# Designing a minibinder for a bacterial DUF433 protein

The target is a bacterial DUF433 domain-containing protein.

Target sequence: MEKSYVTQTQSGYQITASRVSLDSVVHDFLNGLSPESILDQYDTLTLEQVYGAITYYLAHRAEVDDYLQRQQAKFEMLRLQSRTAYPSLYQKLETAQKVQS

Starting binder: SMELLMAALKLVDFTMSKAQRLPTMEEAEKLVQTIGKGAEETLDAYDEGKISEDEAFEKLSKLRNIAAAN

Backbone model:
Amino acid sequence: MEKSYVTQTQSGYQITASRVSLDSVVHDFLNGLSPESILDQYDTLTLEQVYGAITYYLAHRAEVDDYLQRQQAKFEMLRLQSRTAYPSLYQKLETAQKVQS
Amino acid sequence: SMELLMAALKLVDFTMSKAQRLPTMEEAEKLVQTIGKGAEETLDAYDEGKISEDEAFEKLSKLRNIAAAN
């Protein structure tokens, strides 16, 4: 029986039979984490699932890279929407950000 | 209190990082809205003298637990 390690949905790519997105594993992989280090991040994954996800990414690099770019743009929009929705919060946080930097 | 503002900043940063790892934008949006509203209400209540600094820290801690559970 052929195993499928990544399920493509209307909302994106997920590691099959899990709630873990392909995005998360690919991000860690591209930042240089070993498959074993990635596994330590996710209680619900097996090493087989981690290698399967990495293999899928490497086999579909152009498609997945394009998707990840679109997802990043959506997340940046969410970040801006939050600032607009909670202006009192973010005005106060600006003080903490200045001290932090 | 600067310590309280730093805790709120860390909560917001943690929430954004968590939201980015969620499987759908709908889930990410809901989490960011839940934590953002709660944090704003907490800091506003503290600044208005309605709750103590310890109560504000406790509320932020509860919000962090909610974010972590997603």

All structures and binding effects here are predictions from modelled interfaces, not measurements.

## Contacts along the binder's two helices

Trial 1 makes the swap G36Q in helix 2, where glycine only grazes target Y86 and L89. Predicted engagement with the target remains about steady. The glutamine hydrogen-bonds to target S82 and Y90, but binder V12 and Q20 each lose a contact, perhaps cancelling the gain. The starting binder stays the reference, our best design so far.

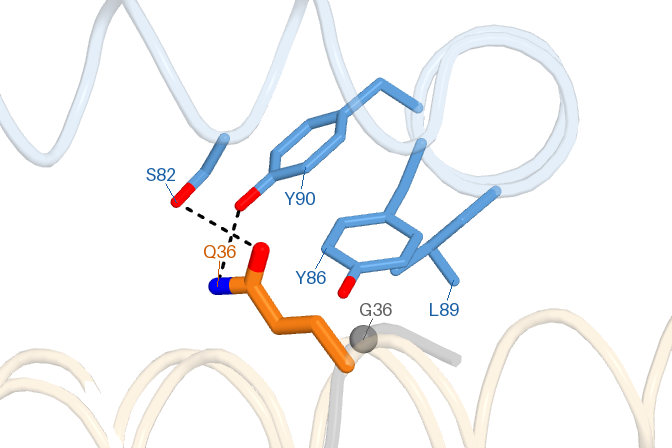
G36Q with target S82, Y86, L89 and Y90, showing the old side chain in gray, the new in orange and target residues in blue. In every panel, a dashed line is a polar contact in that particular model; the text follows the consensus of the predictions, so the two can differ.

Trial 2 tries Q20F in helix 1, replacing a glutamine that hydrogen-bonds to target Q72 and rests against F75. This binder is predicted to underperform the reference by a wide margin. No reliable bound structure emerges, so the cause is unclear.

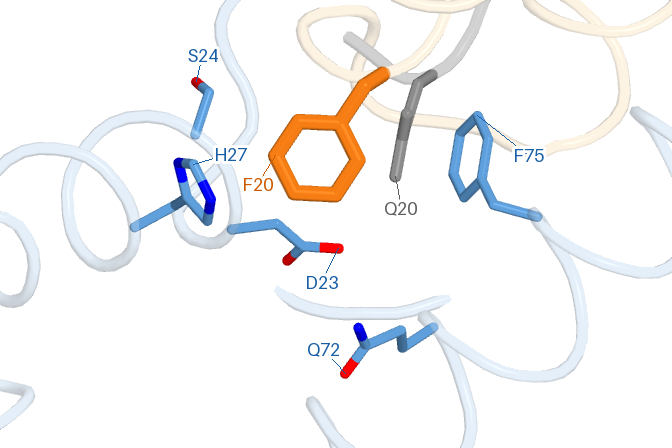
Q20F with target D23, S24, H27, Q72 and F75.

Trial 3 combines M6I, Q33F and D44Y. M6 touches target A96 and Q100, Q33 has a backbone hydrogen bond with Y86, and D44 bonds to S88 and K92. The computed call: binding is down. F33 spreads across the target from L78 to Y86, but I6 and Y44 hardly reach it. Losing D44's hydrogen bond and salt bridge may contribute.

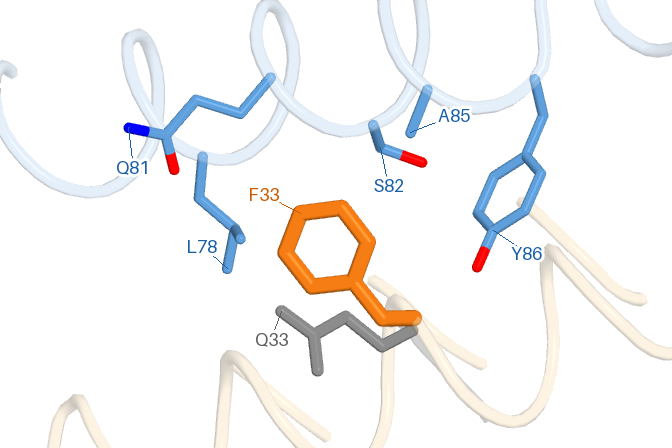
Q33F with target L78, Q81, S82, A85 and Y86.

Trial 4 brings A8H, R21I and E40D. A8 brushes target L93, R21 bonds to D28 and Y42, and E40 hydrogen-bonds to the backbone of S88 and L89. Checked in silico, this looks like a major downgrade, with no dependable placement. Isoleucine cannot make arginine's side-chain bonds and aspartate may fall short of that backbone, but neither is tested alone.

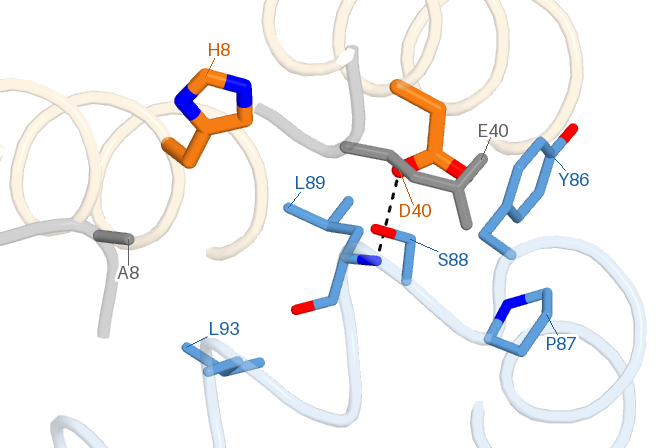
E40D and A8H with target Y86, P87, S88, L89 and L93.

## The target's F75 patch and its flanks

Trial 5 joins M16Y, Q20F and T24S. M16 and Q20 both lean on target F75, Q20 also bonds to Q72, and T24 touches S11. Predicted engagement intensifies, and all three swaps enter the reference.

Y16 lies against target L78 and R79, F20 nestles among D23, S24, H27 and F75, and the new serine at binder position 24 makes little contact. Binder R21 trades its side-chain bonds with target D28 and Y42 for backbone bonds at S21 and Q41. Since Q20F alone fared badly, its ring probably needs one or both companion swaps to settle here.

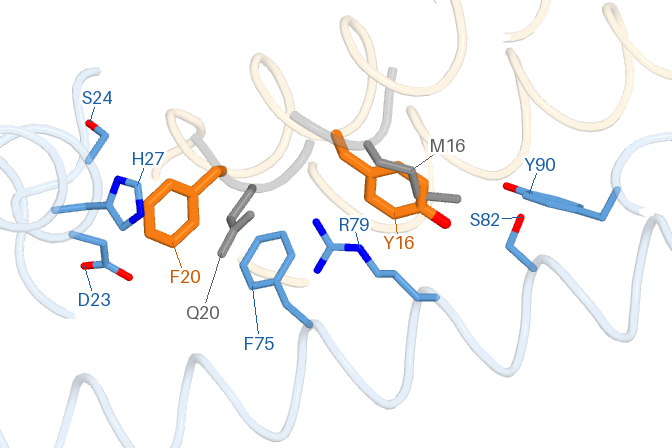
Q20F and M16Y with target D23, S24, H27, F75, R79, S82 and Y90.

Trial 6 tests V12Y, V32F and L43S. V12 meets target Y90 and L93, V32 meets L78, and L43 sits against K92. The variant falls far behind the reference in predicted binding and has no trustworthy docked structure. Two rings may crowd spaces suited to valine, while serine gives up leucine's nonpolar surface.

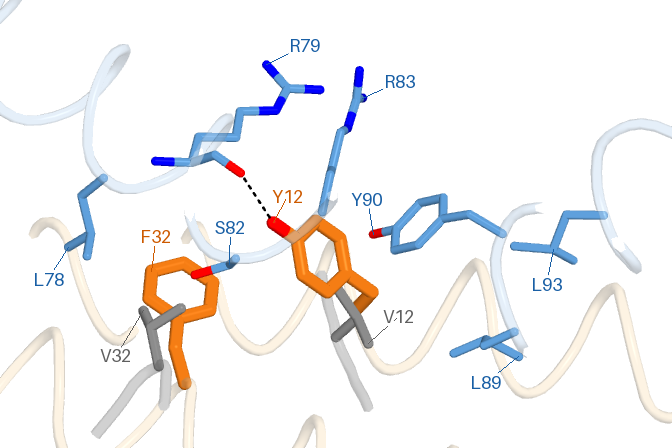
V12Y and V32F with target L78, R79, S82, R83, L89, Y90 and L93.

Trial 7 makes P23N, E40N and L43Y. The loop residue P23 touches target Q14 and R19, E40 holds the S88–L89 backbone, and L43 contacts K92. The modelled call: binding is sharply down, and the complex is too uncertain to read. A looser loop or a shorter, uncharged residue 40 could be responsible.

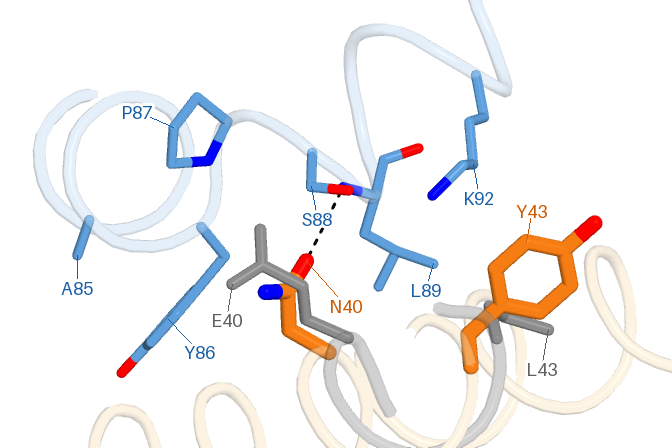
E40N and L43Y with target A85, Y86, P87, S88, L89 and K92.

Trial 8 carries R21N, E27A and A39D. R21 contacts target S21, S24, Q41 and Y42, E27 forms a salt bridge with R19, and A39 touches L89. In silico, it looks like a severe downgrade, without a credible binding mode. The swaps shorten residue 21, remove an ion pair and put charge beside a leucine, any of which might hurt.

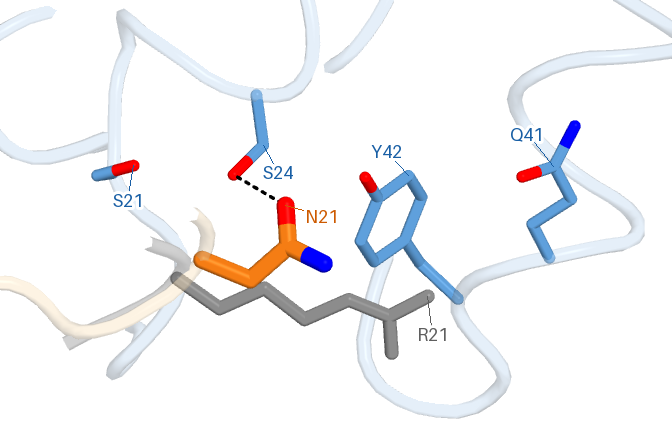
R21N with target S21, S24, Q41 and Y42.

## Around the target's Y86, H27 and R19

Trial 9 returns to G36Q, with the glycine still skimming target Y86 and L89. Engagement is predicted to strengthen, and Q36 joins the reference. As before, it hydrogen-bonds to target S82 and Y90 and fills space beside Y86 and L89. This time binder Y16 also gains a bond to S82, and there is no Q20 bond left to lose. That context may explain why the same swap now pays.

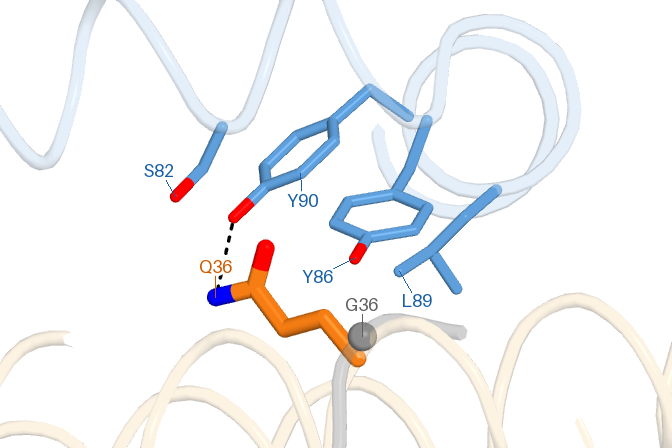
G36Q with target S82, Y86, L89 and Y90.

Trial 10 groups L9Y, F20L and K37E. L9 touches target L93 and Q97, F20 occupies the patch by H27 and F75, and K37 rests on Y86. This binder underperforms the reference in the prediction. Y9 and E37 keep the same partners, while L20 loses target D23. Leucine may fill the patch less fully than a ring.

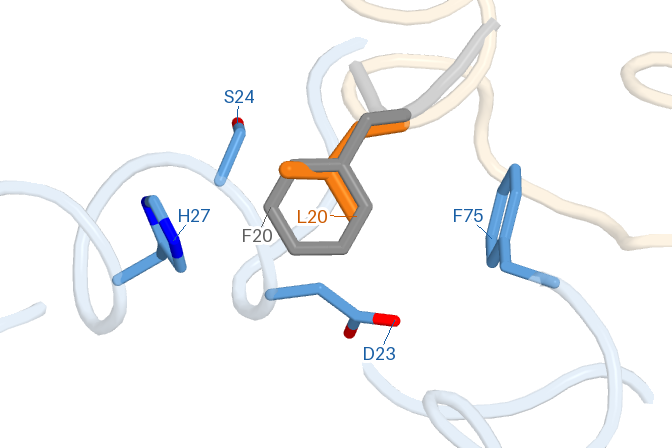
F20L with target D23, S24, H27 and F75.

Trial 11 is E27K alone, changing the salt-bridge partner of target R19. The computed call: binding is down. The lysine finds no lasting contact, probably because a positive charge now faces the positive arginine.

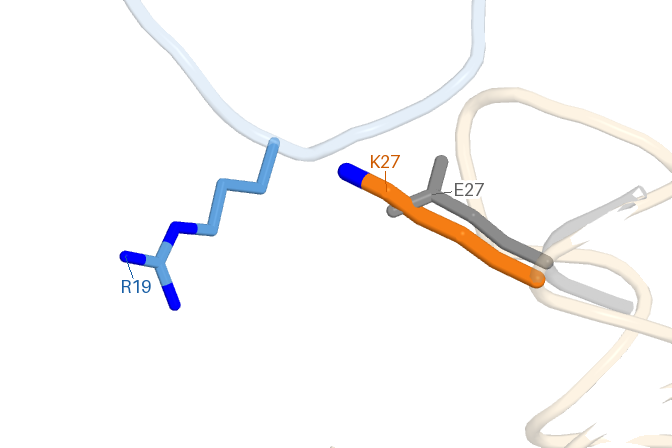
E27K with target R19.

Trial 12 introduces A19S, R21P and L43F. A19 lightly touches target F75, R21 bonds to S21 and Q41, and L43 lies against K92. The computed check suggests a large downgrade and yields no convincing complex. Proline is one suspect, as it lacks both arginine's reach and a backbone NH.

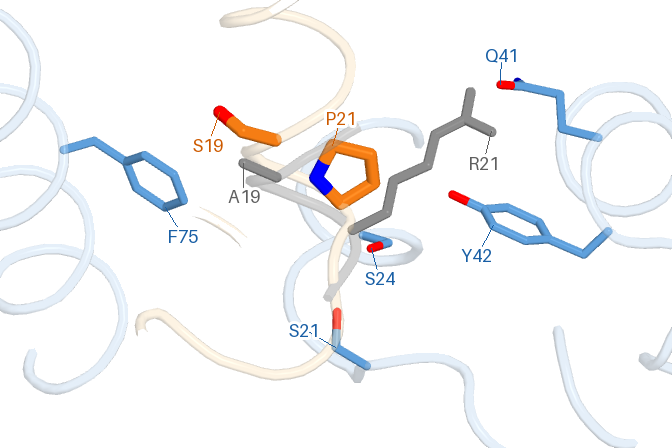
R21P and A19S with target S21, S24, Q41, Y42 and F75.

Trial 13 combines F20L, K37I and A39P, at residues touching the target's F75 patch, Y86 and L89 respectively. Predicted engagement fades drastically, leaving the binder's position unresolved. F20L still docked in trial 10, so suspicion falls on its companions, especially a proline inside helix 2.

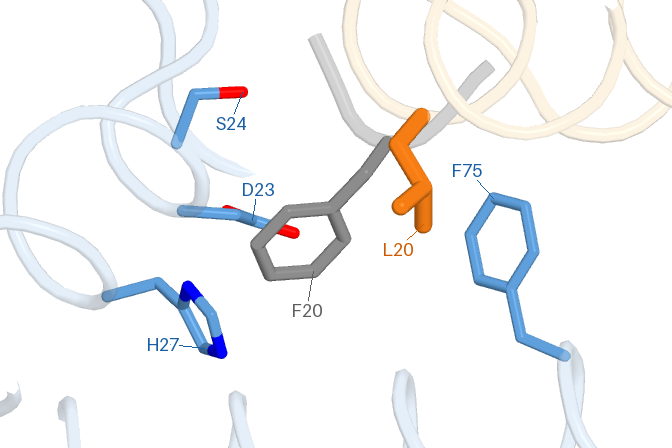
F20L with target D23, S24, H27 and F75.

## The binder's loop and the target's K92–Q97 stretch

Trial 14 makes the single swap P23H, where proline sits against target Q14 and R19. This binder is predicted to trail the reference badly. Yet histidine adds hydrogen bonds with Q14 and the R19 backbone, so the contacts don't explain the drop. Proline's rigidity may be what holds the loop in shape.

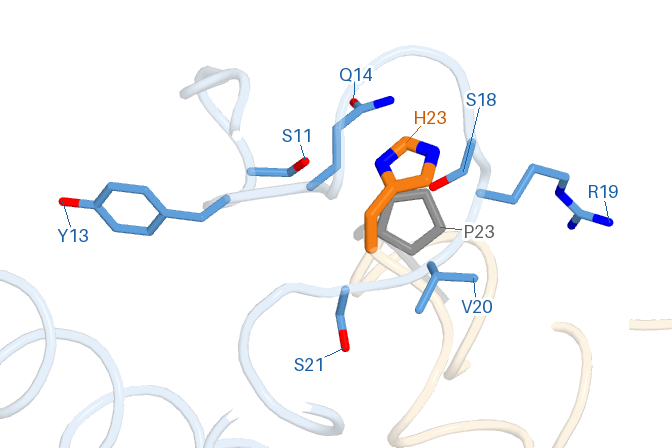
P23H with target S11, Y13, Q14, S18, R19, V20 and S21.

Trial 15 tries L9I, E27Y and K37L. L9 contacts target L93 and Q97, E27 pairs with R19, and K37 touches Y86. The modelled call: binding is down. I9 and L37 retain their partners, but Y27 has none that persists. As with E27K, the missing salt bridge is a plausible cause.

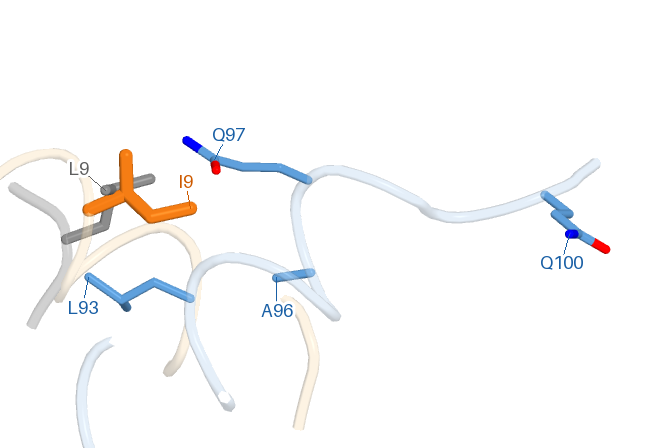
L9I with target L93, A96, Q97 and Q100.

Trial 16 tests D47Q, at an aspartate salt-bridged to target K92. In silico it looks like a wash, and the reference keeps D47. Glutamine hydrogen-bonds to K92 and lies against it, which may make up for the lost charge.

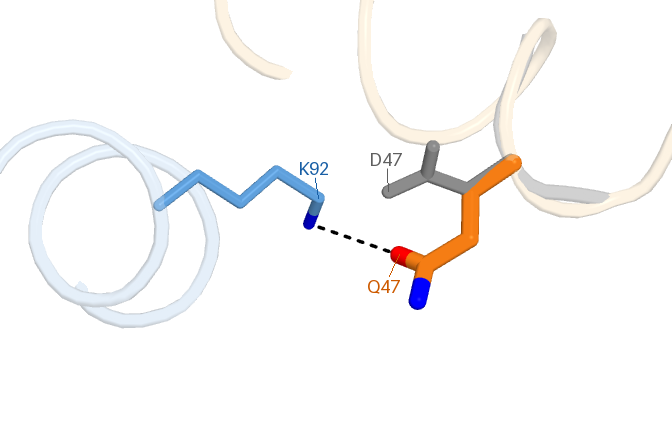
D47Q with target K92.

## What this target wants

The best design carries M16Y, Q20F, T24S and G36Q. It is predicted to bind far better than the start, with a confidently modelled interface.

Final binder: SMELLMAALKLVDFTYSKAFRLPSMEEAEKLVQTIQKGAEETLDAYDEGKISEDEAFEKLSKLRNIAAAN

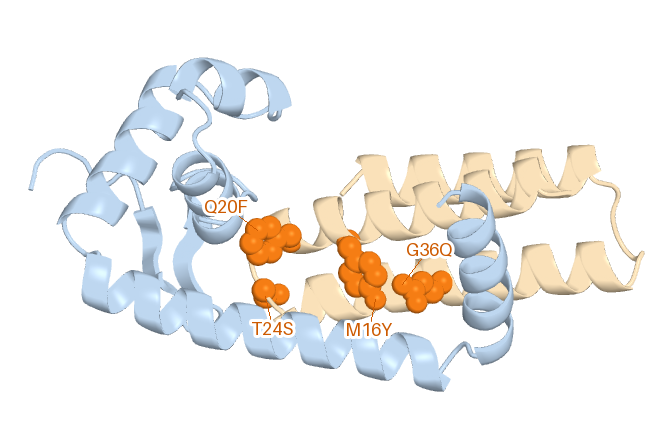
The final complex, with the target in pale blue, the binder in pale orange and side chains changed from the start as orange spheres.

The predictions favor aromatic binder residues at 16 and 20, against target L78 and R79 and the H27–F75 patch, introduced together with serine at 24. In that setting, glutamine at 36 helps, reaching target S82 and Y90. Single swaps also support a rigid proline at binder position 23 and an acid at 27, facing target R19. Position 47 accepts either aspartate or glutamine opposite target K92.

Grouped swaps give weaker grounds for keeping binder R21 for its reach to target Q41 and Y42, E40 for the S88–L89 backbone, D44 for K92, and nonpolar A39 and L43. The predictions argue against replacing P23 or E27 and, less firmly, against prolines in the helices or bulky rings at 12, 32 and 43. Added contacts alone do not ensure better predicted binding, and a swap's value can depend on its neighbours.